# Designing a minibinder for an EfeO-type cupredoxin-like protein

The target is an EfeO-type cupredoxin-like domain-containing protein from Candidatus Magasanikbacteria.

Target sequence: MPSVSDVFAKAPQTSSTAPKNVLNEQGKQIVTMTAKGFQYTLTSAATIKAGVPTTLIVDDQGIQGCGIFLASRGLIDSFVELKLGKNTIDLGTPKAGTYKITCSMGMVAPVTLHIQ

Starting binder sequence: SRFGEYFTEERLERYRDDPQEFSDILLKAVRESGLLEEFLRRAKEYEEREEKLEFAIEFARENFLDRS

Predicted starting complex, target first:
């Protein structure tokens, strides 16, 4: 192929972002879930990578009762109180394992995340 | 604040069949009684749904049951 492809790939002329950890910015894991009524619904993949900075976004669309308090042993070790709309929960850099996202009184079925 | 009329033995039996009403009332009771943090701290020790519900009912019985 002509050298045009090499120039195009070689010209990351913006050094502001070029050498930074591309995986962290491009590969940052976003887990999304909705909360409504008495149900949590995972809207992103149920299997995600271990050792990657990860954020859980819970979109509270009208969660009722005990589901307003959400936790996950090993990921979120204290209940988080959801507010209407998007709730951003930092999961840090989770270790491999199987985790359940649970409510405070058992009225919402747990959501299972496989981190590997 | 007093929540005894919501947590009689008769009502606790009915709440097993209407968990939506129970969860709303218990959460209000624990918030207004200053017991929310203790409730959540103890509740997180149970993994299974039935265990969590049974704990919540017993927590209500321990703290709010109207025996008179």
């Amino acid at each position: 192929m002509p050298s045009v492809s090499d120039v195009f790939a070689k010209a990351p002329q913006t050094s502001s972002t070029a050498p930074k950890n591309v995986l962290n910015e491009q590969g940052k894991q976003i887990v999304t879930m909705t909360a409504k009524g008495f149900q949590y619904t995972l809207t992103s993949a149920a299997t995600i990578k271990a050792g990657v900075p990860t954020t859980l976004i819970v979109d509270d669309q009208g969660i009722q009762g005990c589901g307003i308090f959400l936790a996950s042993r090993g990921l979120i070790d204290s209940f988080v109180e959801l507010k209407l709309g998007k709730n951003t929960i930092d999961l840090g850099t989770p270790k491999a394992g199987t985790y359940k996202i649970t409510c405070s009184m058992g009225m919402v079925a747990p959501v299972t995340l496989h981190i590997q | 604040s007093r929540f005894g009329e919501y947590f009689t033995e008769e009502r606790l039996e009915r709440y097993r069949d209407d968990p939506q009403e129970f969860s709303d009332i218990l959460l209000k009771a624990v918030r207004e009684s200053g017991l929310l943090e203790e409730f959540l701290r103890r509740a997180k020790e149970y993994e299974e749904r039935e265990e969590k519900l049974e704990f919540a009912i017993e927590f209500a019985r321990e703290n709010f049951l109207d025996r008179s």

Every structure and binding outcome here is a computed prediction, not a measurement.

## Trial 1: L27I/K44M

Is predicted binding enhanced by making L27I/K44M in the starting design? No, it is greatly diminished.

On binder helix 2, L27 rests against target G65, C66, F69 and M105, while isoleucine, which branches closer to the backbone, keeps only C66 and F69. On helix 3, K44 lies against target F79, whereas methionine meets A71. Binder E47 also stops packing against target R73. The interface seems to loosen, but neither substitution can be blamed alone. The template, meaning the best design so far, remains the starting sequence.

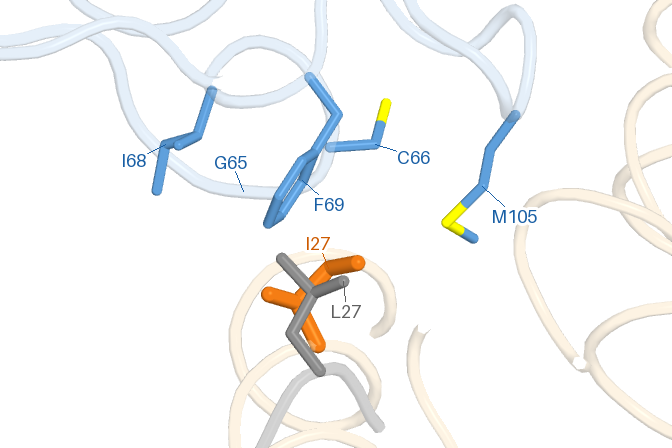
L27I beside target G65, C66, F69 and M105, with the old side chain gray, the new one orange and target residues blue. Dashes in these pictures mark polar contacts in a single prediction; the text follows the consensus of the predictions, so the two can differ.

## Trial 2: K44R/R49P/K52L

Is the K44R/R49P/K52L variant going to bind the target worse? Yes, far worse by prediction, and no reliable bound arrangement emerges.

In the template, K44 touches target F79 and K52 touches target M105 and G106. Binder R49 hydrogen-bonds to the backbone of target G106 and M107 and lies along G106, A109 and P110. Proline cannot donate those bonds, which may contribute to the loss.

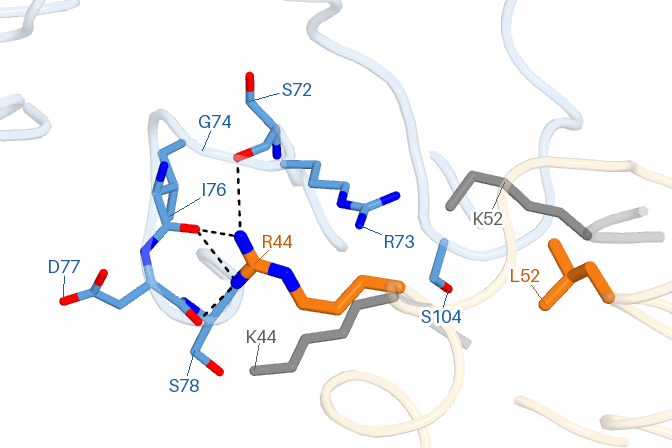
K44R and K52L with target R73, D77, S78 and S104.

## Trial 3: L27W/A43M/R49Y

Does L27W/A43M/R49Y compromise predicted binding relative to the template? Yes, severely, leaving the binder's placement uncertain.

All three substitutions put bulky groups at the interface. Binder L27 already fits against target G65, C66, F69 and M105, and binder A43 grazes target F79 and S104, so crowding is plausible. Tyrosine also lacks the charged tip that binder R49 offers to the target backbone.

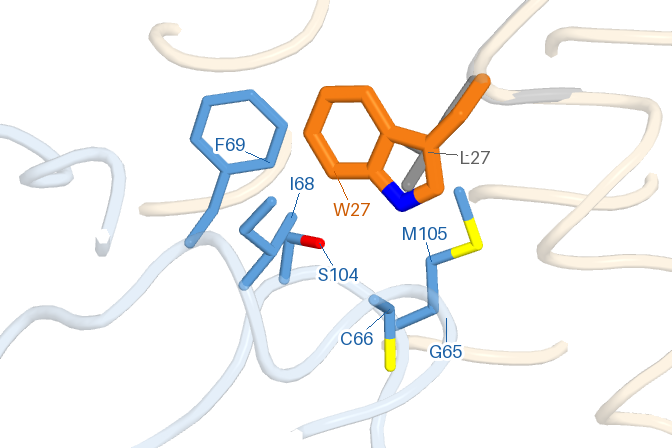
L27W, with the variant laid onto the template's pose, among target G65, C66, F69 and M105.

## Trial 4: R31L/K44E/R49K

Would R31L/K44E/R49K help or hurt the interaction with the target? It is predicted to hurt badly.

With no dependable structure, only the old contacts offer clues. Leucine cannot maintain binder R31's salt bridge to target E81, and K44E reverses a charge beside target F79. R49K stays positive but gives up arginine's broad, flat hydrogen-bonding group. Any of these could matter.

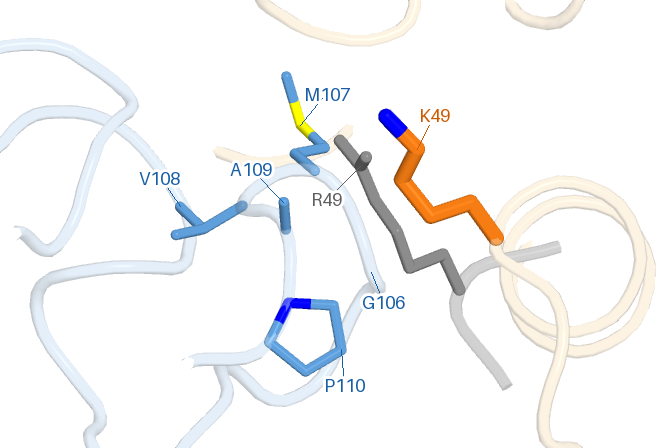
R49K beside the target loop from G106 to P110.

## Trial 5: D24V/K44M/F64V

Briefly, what does D24V/K44M/F64V do to predicted binding? It impairs it sharply.

Binder position 24 trades a hydrogen bond to the backbone of target G65 for packing against F38. Binder M44 touches target S78 and F79, and its backbone takes over the bond to target R73 from binder E45. Position 64 has no lasting contact before or after.

Binder S23 and L53 gain contacts with target M105 and M107, respectively, but binder R49 leaves target A109 and P110. That loss may count, although this mixed picture does not explain so large a drop.

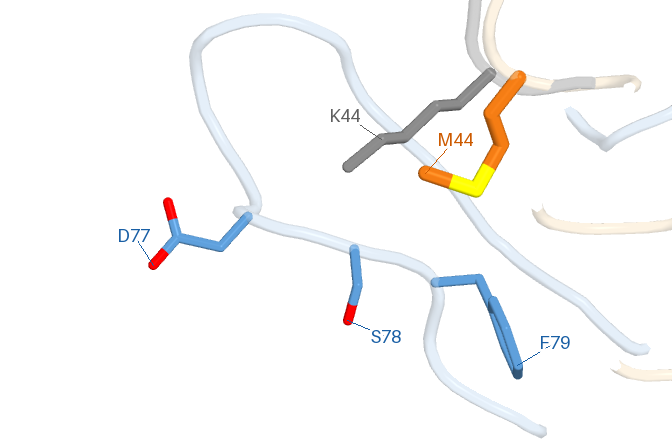
K44M with target D77, S78 and F79.

## Trial 6: Q20N/E45A

Is binding to the target enhanced by the Q20N/E45A variant? No, the prediction is essentially unaltered.

The shorter amide at binder position 20 still reaches target F38. Binder A45 only brushes target R73, losing the bond made by E45's backbone. Neither original side chain seems essential, but without a gain the template stays unchanged.

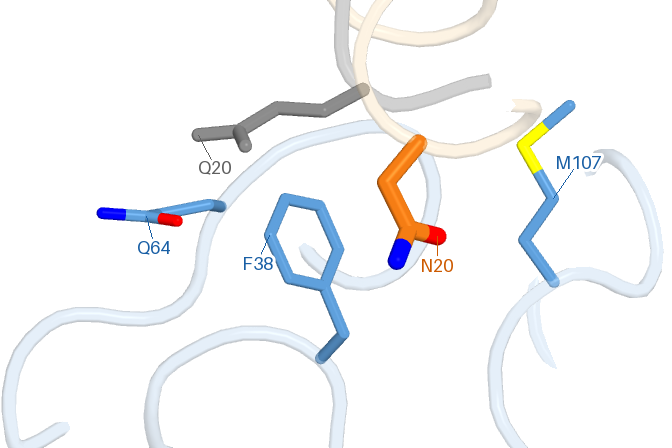
Q20N with target F38, Q64 and M107.

## Trial 7: S23W/R49Y/K52V

Is the S23W/R49Y/K52V variant going to bind worse? Yes, it is expected to be much worse, and its position on the target is unresolved.

Binder S23 is a small residue lying against target C66 and M107, where tryptophan may not fit. The other substitutions replace the long, flexible binder side chains that meet target G106 and its neighbors with a rigid ring and a short branch.

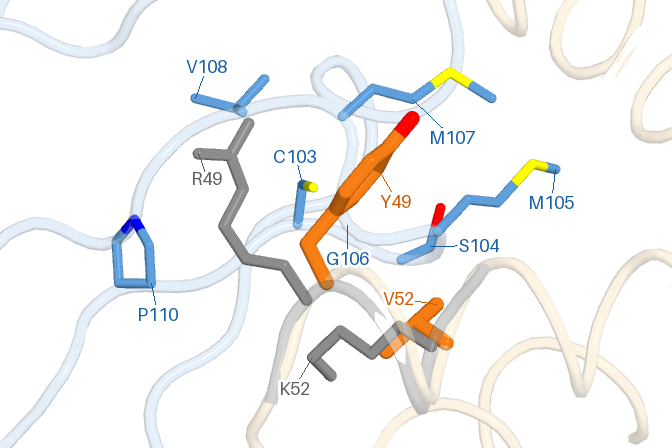
R49Y and K52V, overlaid on the template's pose, near target M105, G106, M107 and P110.

## Trial 8: D24V/L27I

Does D24V/L27I compromise binding relative to the template? No, it is a predicted improvement.

Binder V24 gives up aspartate's bond to the backbone of target G65 and packs against F38, while binder I27 keeps leucine's contacts with target G65, C66, F69 and M105. Binder F22 and S23 now meet target M105, and target M107 loses binder S23 but gains L53.

A nonpolar side chain plausibly suits the target's F38 ring, and it is cheaper to shield from water than aspartate. Yet each substitution has already appeared in a much poorer variant, so context evidently matters. Both are carried forward in the new template.

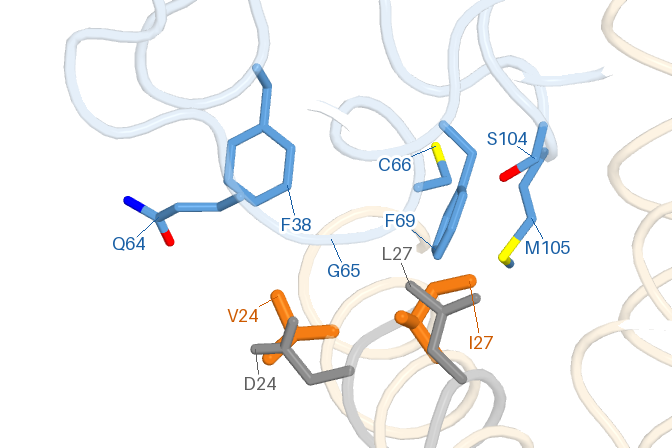
D24V and L27I with target F38, G65, C66, F69 and M105.

## Trial 9: Q20G/F39M

Would Q20G/F39M help or hurt the modelled interaction? It hurts a great deal.

Without a side chain, binder G20 scarcely reaches target F38. Binder M39 still touches target M105, as phenylalanine does, but binder F22, S23 and L26 all lose that residue. F22 and S23 meet target M107 instead, and S23 bonds to the backbone of target C66. The thinner cover over M105 is a likely cost, and glycine may also destabilize helix 2.

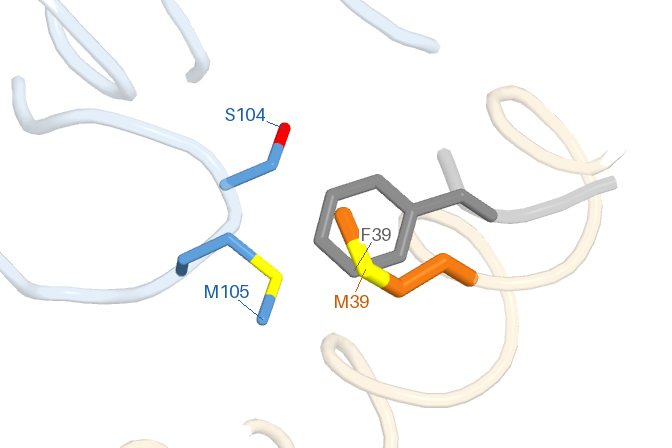
F39M beside target S104 and M105.

## Trial 10: F22Y/I27V/E47R

In short, how does F22Y/I27V/E47R affect predicted binding? It impairs it heavily.

Binder Y22 loses phenylalanine's contact with target M105. The smaller V27 keeps target G65 and F69 but no longer reaches C66 or M105. In a binder loop, E47R replaces a salt bridge to target R73 with two positive charges close together. Each change looks unfavorable, though their shares cannot be separated.

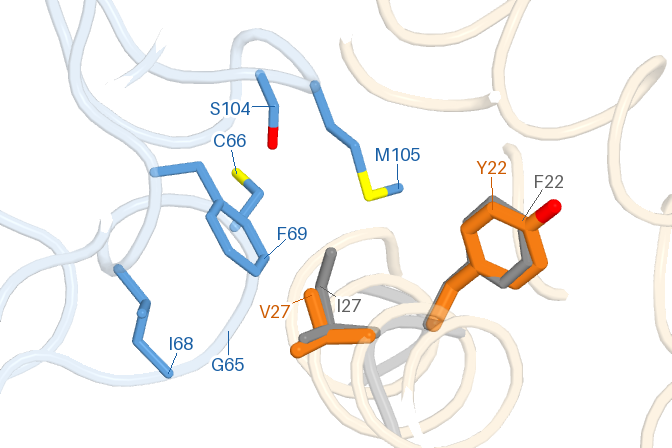
I27V and F22Y with target G65, C66, F69 and M105.

## Trial 11: Q20V/S23V/R49D

Is binding enhanced by the Q20V/S23V/R49D variant? No, it is computed to be greatly diminished, with no trustworthy structure of the complex.

In the template, Q20 meets target F38 and S23 nestles against target C66 and M105. Branched valines may fit poorly here or weaken the helix. Aspartate, meanwhile, is probably too short to follow binder R49 along target G106, A109 and P110.

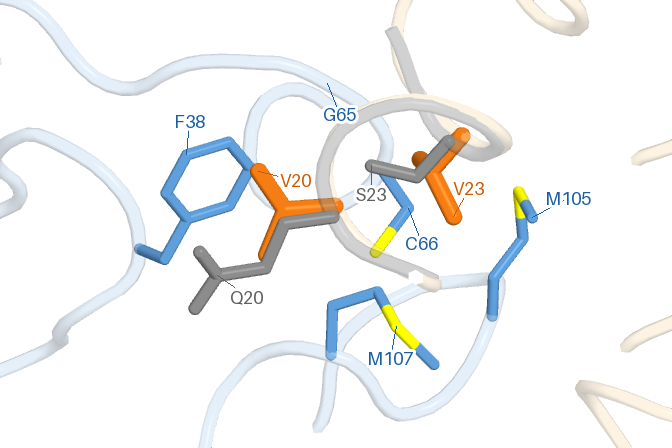
S23V and Q20V, placed on the template's pose, with target F38, C66, M105 and M107.

## Trial 12: F22Y/K44R/E45R

Is the F22Y/K44R/E45R variant going to bind the target worse? Yes, the prediction is far worse.

In the current template, K44 bonds through its backbone to target R73 and also bonds to the backbone of target D77. Arginine instead bonds to the backbone of target I76, D77 and S78 and packs against S78. Binder Y22 keeps target M105 this time, position 45 still only skims target R73, and binder A43 gains target S104.

These contacts hardly explain the drop. One possible cost lies farther away, where binder R49 again leaves target A109 and P110.

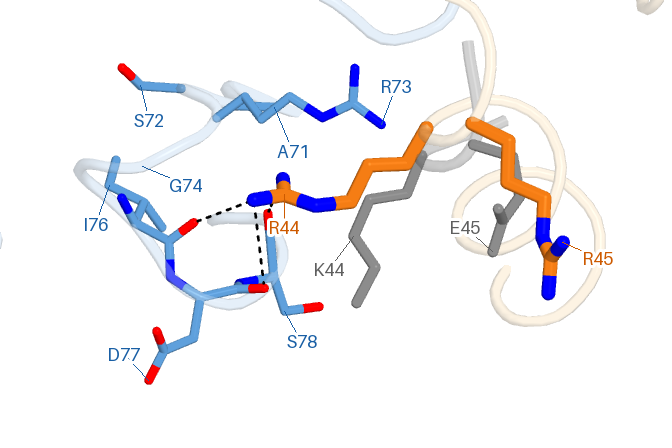
K44R and E45R with target R73, I76, D77 and S78.

## Trial 13: S23W/R49Q

Does S23W/R49Q compromise predicted binding relative to the template? Yes, drastically, and the binder cannot be placed with confidence.

Tryptophan may again overfill the space that binder S23 occupies against target C66 and M105. Glutamine can donate hydrogen bonds, but has less reach than binder R49 along target G106, A109 and P110. Either or both could be responsible.

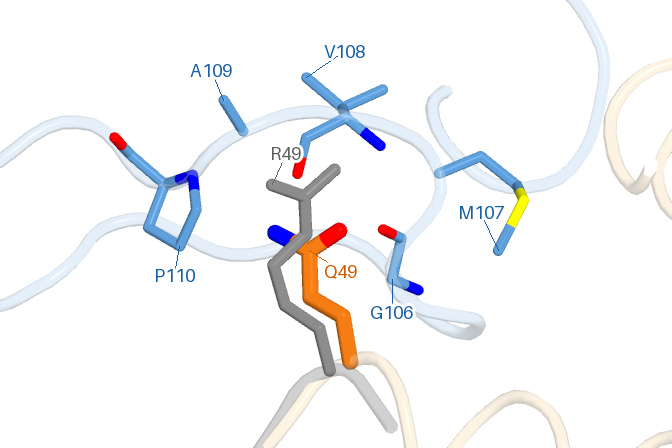
R49Q, superimposed on the template's pose, beside target G106 through P110.

## Trial 14: E47N/R49E/L53M

Would E47N/R49E/L53M help or hurt the interaction? It is predicted to hurt, plainly though not drastically.

Binder N47 still packs against target R73, with a hydrogen bond replacing the salt bridge. Binder E49 touches target G106 but loses the bond to its backbone, along with A109 and P110. Binder M53 keeps target M107. Binder S23 gains M107 too, and swaps packing against target C66 for a bond to its backbone. The reduced interactions at positions 47 and 49 are the likeliest costs.

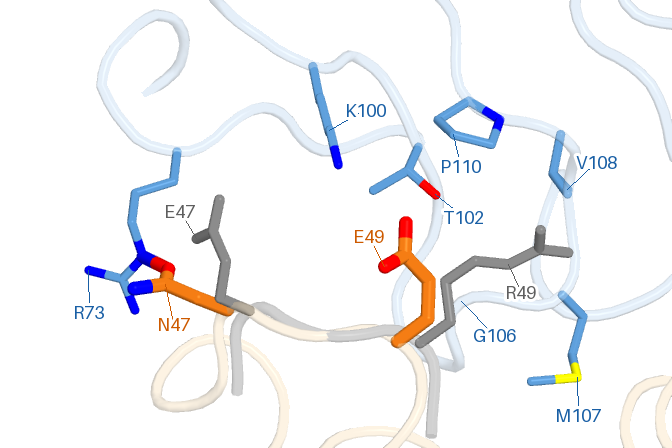
R49E and E47N with target R73, K100, G106 and P110.

## Trial 15: S23V/R31Q/R49K

Briefly, what does S23V/R31Q/R49K mean for predicted binding? It impairs it severely, and no convincing bound structure results.

Valine adds a branch where binder S23 meets target C66 and M105, and neutral glutamine cannot replace binder R31's salt bridge to target E81. As in trial 4, keeping a positive charge at binder position 49 is not enough to protect the variant.

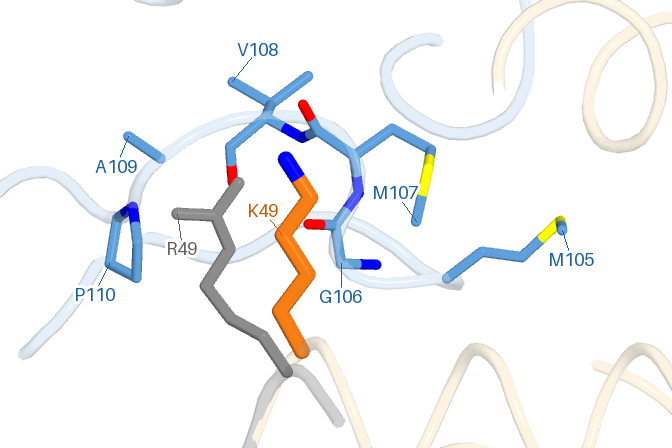
R49K, laid onto the template's pose, with target M105 through P110.

## Trial 16: D17E/K44M/F55M

Is binding to the target enhanced by the D17E/K44M/F55M variant? Yes, it is predicted to be enhanced.

Binder M44 keeps the backbone bond to target R73 and exchanges lysine's bond to target D77 for packing against A71, R73, D77 and F79. Its neighbor A43 settles against target F79 and S104. Binder position 17 still makes no lasting contact, and position 55 goes from none to a light touch on target S104.

Flexible, nonpolar methionine seems the likeliest contributor, but it is not tested alone, and it also appears in the much poorer variants of trials 1 and 5. It may depend on having V24 and I27 together, or on E17 and M55. All three substitutions are carried forward.

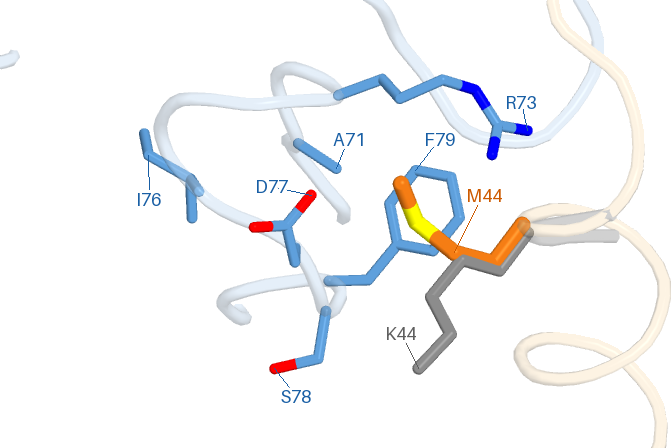
K44M, with the old binder laid onto the new pose, among target A71, R73, D77 and F79.

## The best design: D17E/D24V/L27I/K44M/F55M

The best design combines trials 8 and 16. It is predicted to bind better than the start, and its interface is modelled with confidence.

Final sequence: SRFGEYFTEERLERYREDPQEFSVILIKAVRESGLLEEFLRRAMEYEEREEKLEMAIEFARENFLDRS

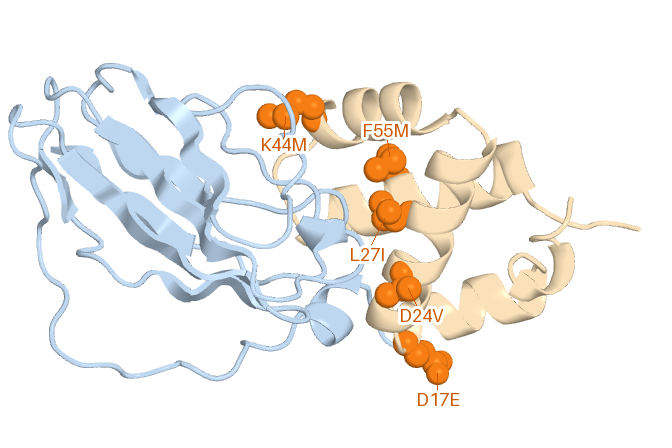
The whole final complex, with the target pale blue, the binder pale orange and the side chains that differ from the start as orange spheres.

## What this target wants from a binder

The predictions favor a largely nonpolar enclosure for target M105, built from binder F22, S23, L26, F39, K52 and A56. Beside it, binder I27, L36 and L40 cover target F69, while binder L40, A43 and M44 cover target F79. Target F38 is met by valine at binder position 24 and an amide side chain at 20. V24, I27 and M44 are favored only in certain combinations.

Around this core, the predictions favor complementary charges, with binder R31 facing target E81 and binder E47 facing target R73. They also favor arginine at binder position 49, bonded to the backbone of target G106 and lying along A109 and P110. Every variant that replaces it fares worse, although none changes it alone. In the final model, binder R49, E50, L53 and E54 also meet the target helix carrying V4 and F8.

With the same caution about combined substitutions, the predictions argue against larger residues at binder position 23, valine or tryptophan at 27, glycine at 20, tyrosine at 22 and a positive charge at 47. They do not reliably reward extra hydrogen bonds, and they favor designs that add packing while keeping target M105 enclosed and binder R49 in place.